The starting design is an 87-residue minibinder that lays two helices against a bacterial PadR family transcriptional regulator.

Target sequence: MAAVESDRLYGTLNLLVLQTLEQGRRHGLAILREIEAAATSLKIEEGALYPALHRLERDGCLEGEWGLSESRRRAKFYRLTDRGRQRLRGEVESWVDHTRAVAAVLGLELELAAGVSA

Starting binder: SELEKQIAETSKEIAKSKKDFNKMFQTKVRALAKLKAKGKKSKKDEKEISRLTISFVGNFTVMVEYLIALVDKKEELEKALEAELNS

Backbone model:
């Protein structure tokens, strides 16, 4: 199955990008690598990542700035804005609500730690 | 029949996937809850909380999509069997 661009992955990708940038600014490839390293079952195509970054930046959730990467190449770095932090909290809440509903329908045992929603 | 065999195999995979999901969920949730319950968190703790959150959300999404696909496959097989028996 090719890399998935389902409605579920689309909303999840926003959450993952915003969560990654909570720890500090990153250029696009670093964001992708960090997500895939942590979520080893997930594969993200650049063709899905960069449109998500663009939409979040357009929405005022991220700010882009040019700088030098660790390899001293010019790269566009992204950082969270205050609006982006608010967006992240909303995305987590929405994800938790959706996940509870799906788990209930599928008969999955789900006990969400306070930490996911916080 | 071949359809009946495939339905049985798919049903077993669904059950296995639910067990695997529950095990993964408990492991990740317990680890995350422990870090979040600390009163004083270092920068290393905050990084680990972030990593575990990304890991859980990302891997959960893939596992749920897989489980949904199995359920859909089983439904398609059941419809095919019904059509075969009614032909």

The binder's first helix follows the target's C-terminal tail, from about Leu106 to Val116. Its second covers a largely hydrophobic surface around target Leu16, Ile35 and Trp95, and hydrogen bonds to the loop carrying Thr40 and Ser41.

All structures and outcomes here are computed predictions, plausible but untested by experiment. Each mutant of the binder is compared with the reference, the best design up to that point.

## Positions 26 and 54

Changing glutamine 26 to asparagine and isoleucine 54 to histidine gives a mutant predicted to bind far worse. Binder Gln26 only grazes the tail, whereas Ile54 sits among target Leu16, Gln19, Thr20, Ile35 and Ala38. The mutant cannot be placed reliably, so its contacts are unknown, but a polar ring in that mostly nonpolar pocket is the likelier problem.

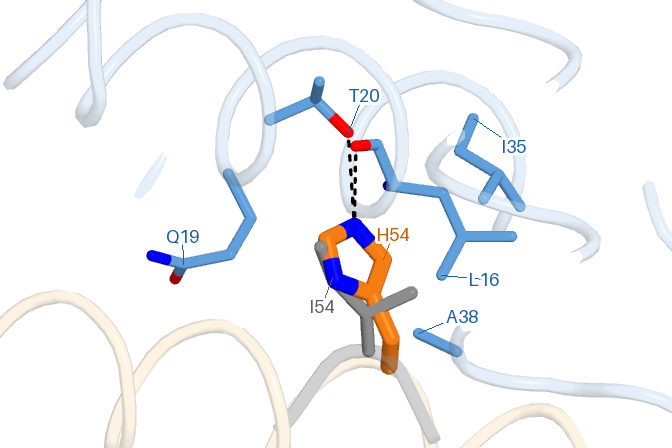
Isoleucine 54 to histidine, with the old side chain gray, the new one orange, and target Leu16, Gln19, Thr20, Ile35 and Ala38 blue. The close-ups each come from a single predicted structure, whose polar contacts are dashed; the text follows the consensus of the predictions, so the two can differ.

## Positions 57 and 64

With valine 57 to tyrosine and valine 64 to tyrosine, the modelled interaction gets weaker. Binder Tyr57 keeps the valine's contacts with target Leu15, Leu16 and Trp95 and adds Val92 and Val116, while binder Tyr64 hydrogen bonds to target His98. However, binder Ser50 loses its hydrogen bonds to target Gln19, and binder Ile54 leaves target Leu16. The bulky rings may be displacing the second helix.

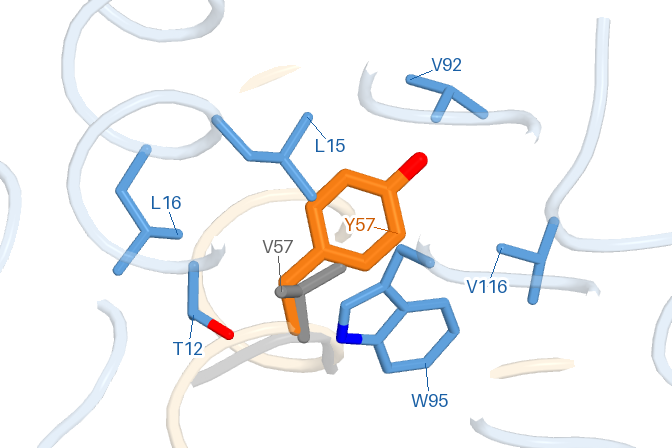
Valine 57 to tyrosine, beside target Leu15, Leu16, Val92, Trp95 and Val116.

## Positions 36 and 65

The predicted effect of lysine 36 to histidine with glutamate 65 to lysine is negative. Binder Lys36 hydrogen bonds to the backbone of target Gly115, whereas histidine, perhaps too short, only skims the tail. Binder position 65 makes little contact before or after, though its charge reversal could also matter.

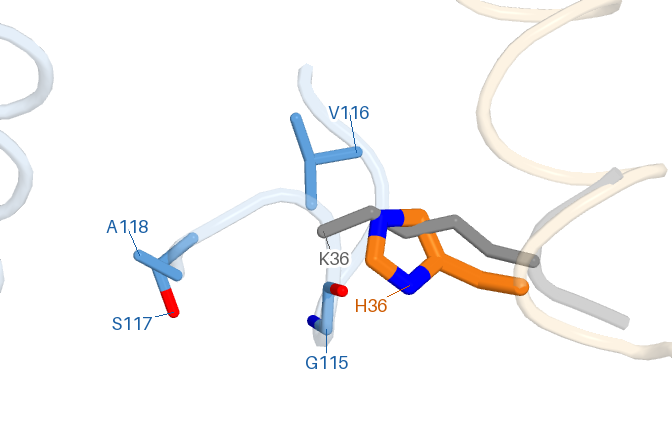
Lysine 36 to histidine, alongside target Gly115 through Ala118.

## Positions 21 and 60

The mutant combining phenylalanine 21 to isoleucine and phenylalanine 60 to glycine is predicted to bind better and becomes the reference. Binder Ile21 preserves the contact with target Leu108. Gly60 gives up most of the old ring's packing against target Trp95 and Thr99, but binder Phe25 now reaches both from the first helix. This suggests that removing one ring makes room for another, although the two substitutions are not separated here.

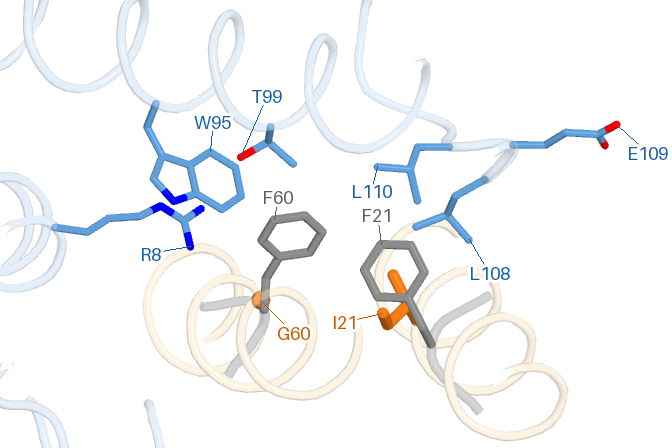
Phenylalanine 21 to isoleucine and phenylalanine 60 to glycine, with target Trp95, Thr99, Leu108 and Leu110.

## Positions 50 and 57

Serine 50 to methionine plus valine 57 to methionine scores below the new reference. Binder Met50 lies against target Gln19, Glu22 and Gln23 but lacks serine's hydrogen bonds to Gln19. Binder Met57 keeps target Leu15 and Trp95 while losing Leu16. Either loss could outweigh the contacts gained farther along the helix.

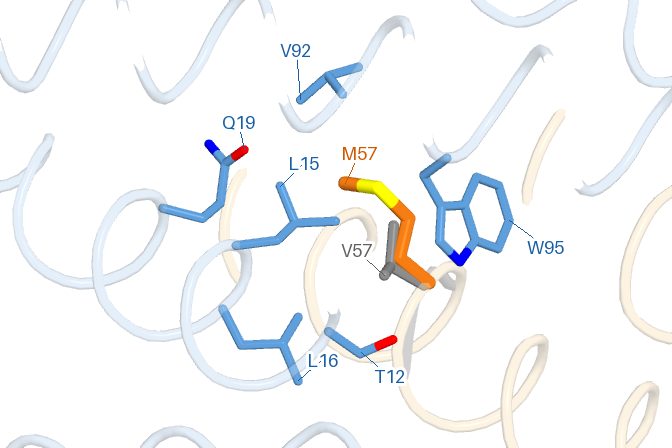
Valine 57 to methionine, near target Leu15, Leu16 and Trp95.

## Position 46

Changing glutamate 46 to lysine leaves predicted binding about the same, and the reference stays. The backbone of binder Glu46 hydrogen bonds to target Gln23, while lysine makes no lasting contact. That bond at the edge of the interface appears dispensable.

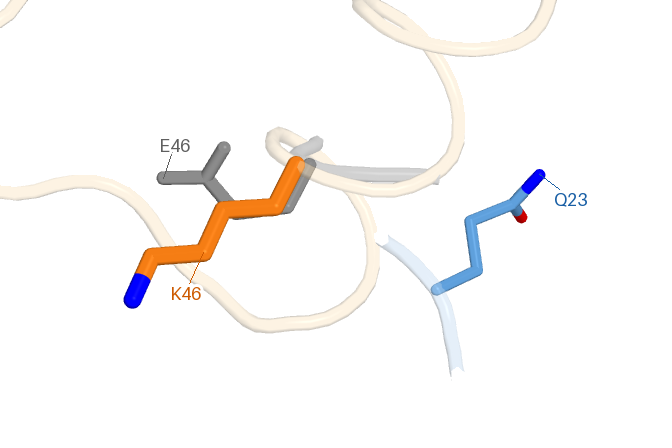
Glutamate 46 to lysine, near target Gln23.

## Positions 54 and 68

The modelled interaction gets much weaker with isoleucine 54 to tryptophan and isoleucine 68 to aspartate. In the reference, binder Ile54 occupies its pocket and Ile68 touches target Val102; the mutant has no dependable placement. Tryptophan is probably too large for the pocket, and aspartate would put a charge against a nonpolar side chain, so both may contribute.

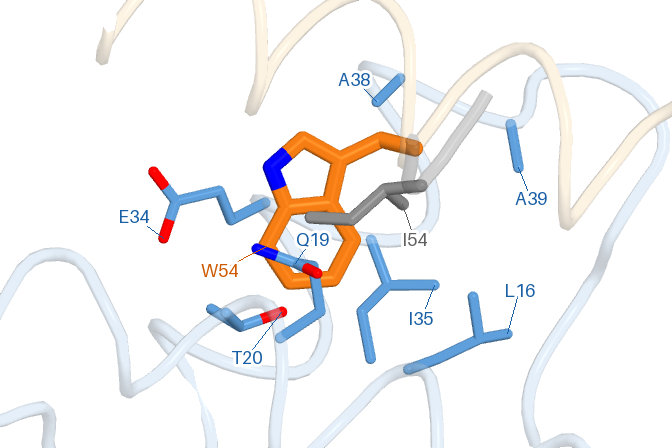
Isoleucine 54 to tryptophan, laid onto the reference's pose among target Leu16, Gln19, Thr20, Ile35 and Ala38.

## Positions 30 and 67

Together, arginine 30 to methionine and leucine 67 to alanine have a negative predicted effect. Binder Arg30 forms a salt bridge with target Glu111, which neutral methionine cannot replace. Binder Leu67 rests against target Leu106 and Leu108, while alanine scarcely reaches Leu106. Each substitution removes a hold on the C-terminal region, and their costs cannot be separated.

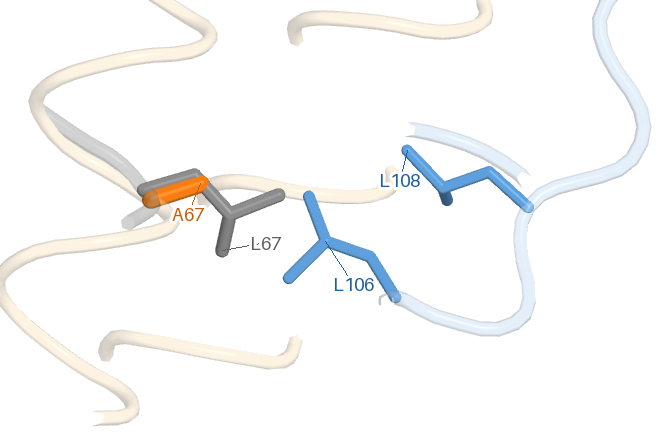
Leucine 67 to alanine, facing target Leu106 and Leu108.

## Positions 18 and 61

A mutant with lysine 18 to isoleucine and threonine 61 to valine is predicted to bind worse. Binder Ile18 still meets target Leu108 but loses lysine's hydrogen bond to the Leu106 backbone. Binder Val61 touches target Trp95 without threonine's hydrogen bond to it, and no longer contacts Thr12. The salt bridge to target Glu111 also disappears. Nonpolar contact seems a poor exchange for these polar links.

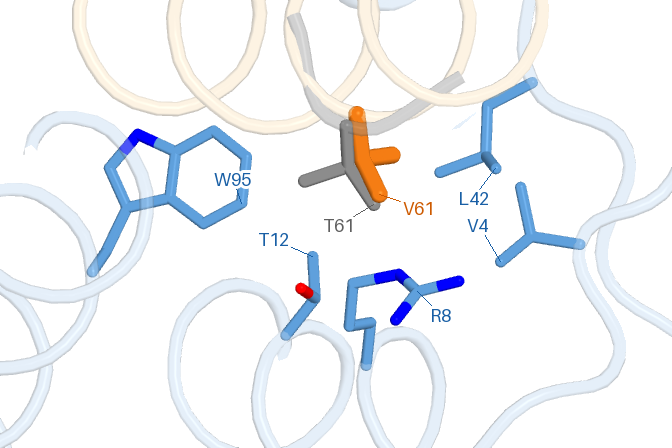
Threonine 61 to valine, with target Thr12 and Trp95.

## Position 60

Returning glycine 60 to phenylalanine makes the modelled interaction weaker. The restored ring contacts target Trp95, Thr99 and Leu110, while binder Phe25 loses its hold on target Trp95 and Thr99. This single substitution shows that glycine is favored over phenylalanine here, probably because the two binder rings compete for one surface.

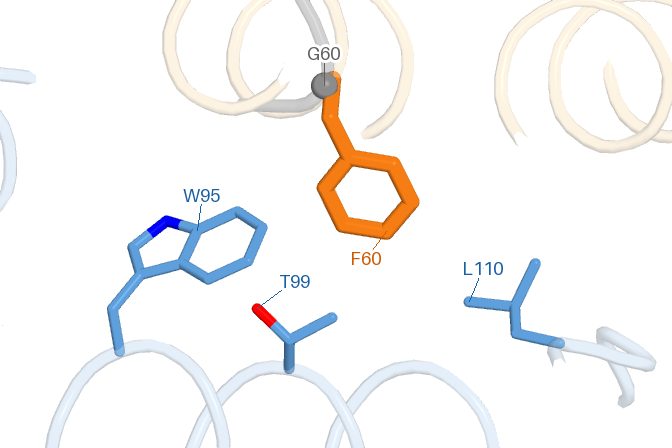
Glycine 60 to phenylalanine, beside target Trp95, Thr99 and Leu110.

## Positions 25 and 36

Phenylalanine 25 to serine with lysine 36 to leucine scores below the reference. Binder Phe25 spans target Trp95, Thr99, Leu110 and Leu112; serine keeps only Leu110 of these and adds a hydrogen bond to the Glu111 backbone. Binder Leu36 cannot make lysine's hydrogen bonds to the backbone of target Gly115 and Val116. Both changes plausibly loosen the tail.

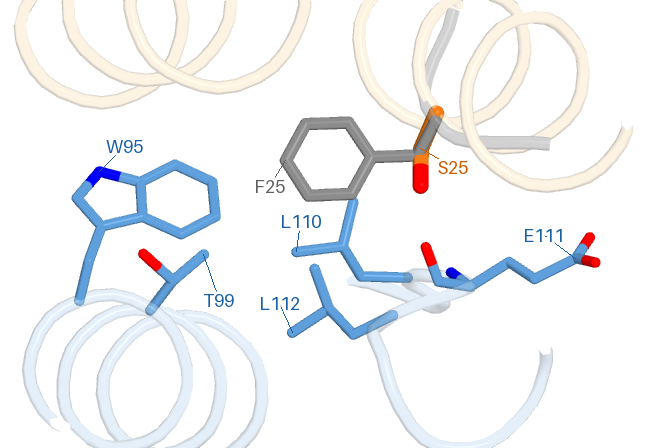
Phenylalanine 25 to serine, among target Trp95, Thr99, Leu110, Glu111 and Leu112.

## Position 67

The predicted effect of leucine 67 to valine is neutral, so leucine stays. Valine loses target Leu108 but keeps Leu106, which alanine hardly reaches. A medium-sized hydrophobic side chain may be enough here.

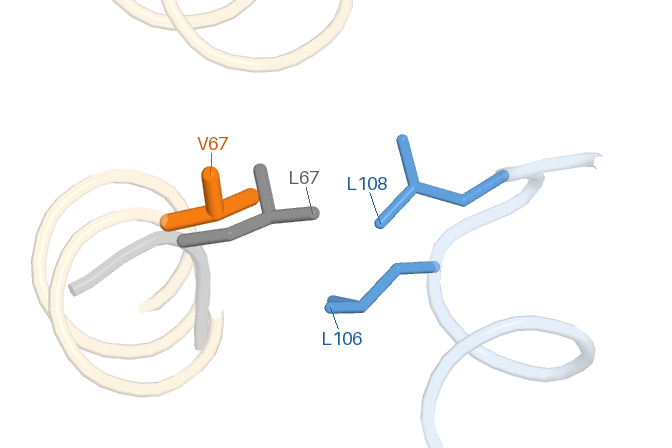
Leucine 67 to valine, facing target Leu106 and Leu108.

## Position 56

With phenylalanine 56 to leucine, the modelled interaction gets stronger, and this mutant becomes the reference. Leucine retains target Trp95 and Val116 but gives up Leu112, which binder Val29 now contacts. The smaller side chain may let the tail settle more comfortably against the first helix.

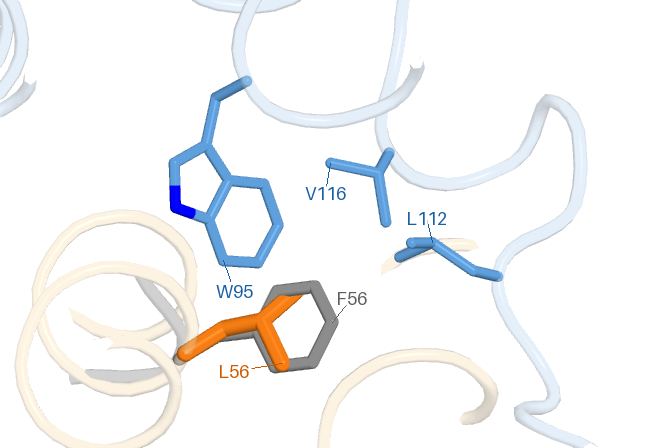
Phenylalanine 56 to leucine, with target Trp95, Leu112 and Val116.

## Position 36

Lysine 36 to arginine scores about level with the reference and is not carried forward. Arginine keeps the hydrogen bond to the backbone of target Val116, drops the one to Gly115 and touches Ala118. Either long, positively charged donor seems to suit the end of the tail.

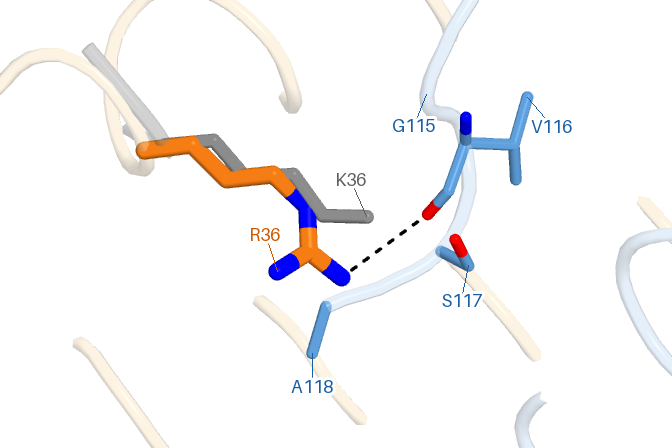
Lysine 36 to arginine, alongside target Gly115 through Ala118.

## Position 26

Predicted binding is essentially unchanged by glutamine 26 to arginine, and glutamine is retained. Both side chains only brush target Glu111, so the added positive charge yields no salt bridge.

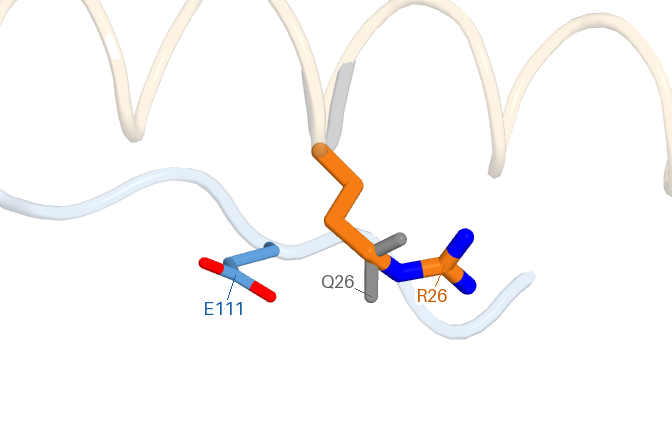
Glutamine 26 to arginine, near target Glu111.

## Positions 33 and 50

Carrying alanine 33 to leucine and serine 50 to tyrosine, the binder is predicted to bind worse. Its Leu33 makes fuller contact with target Gly115. Its Tyr50 lies against target Glu22 and Gln23 but forfeits the hydrogen bonds to Gln19. Methionine loses the same bonds, which points to a role for serine's small hydroxyl side chain, though neither replacement is tested alone.

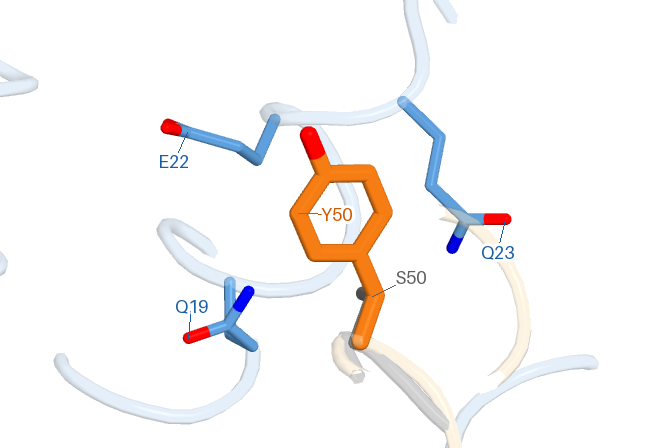
Serine 50 to tyrosine, beside target Gln19, Glu22 and Gln23.

## What the target wants

The best design carries phenylalanine 21 to isoleucine, phenylalanine 56 to leucine and phenylalanine 60 to glycine. It is predicted to bind far better than the start, with a confidently modelled interface.

Final binder: SELEKQIAETSKEIAKSKKDINKMFQTKVRALAKLKAKGKKSKKDEKEISRLTISLVGNGTVMVEYLIALVDKKEELEKALEAELNS

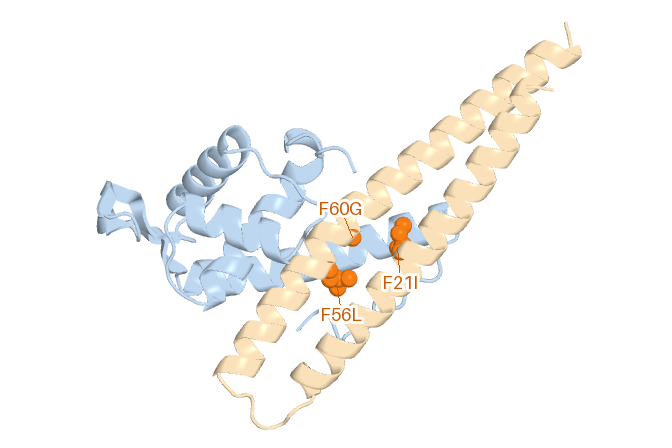
The whole final complex, with the target pale blue, the binder pale orange and the side chains that differ from the start as orange spheres.

The predictions favor a hydrophobic core of modest side chains on the binder's second helix: isoleucine at 54 in the pocket by target Leu16 and Ile35, valine at 57 and leucine at 56. Glycine at 60 appears to leave room for binder Phe25 to bridge target Trp95 and the tail. At binder position 67, either leucine or valine covers target Leu106.

Around that core, they favor keeping the binder's polar links: Ser50 to target Gln19, Thr61 to target Trp95, Arg30 to target Glu111, and Lys18 and a lysine or arginine at 36 to the target's C-terminal backbone. Support for these links, and for positions 25, 54 and 57, comes mostly from paired substitutions and is less certain. Binder positions 26 and 46 tolerate the changes tried.

The predictions disfavor rings at 54, bulkier side chains at 57, phenylalanine at 60, and trading hydrogen bonds or the salt bridge for nonpolar bulk. A larger side chain that touches more of this target can still lower predicted binding when its neighbors lose their contacts.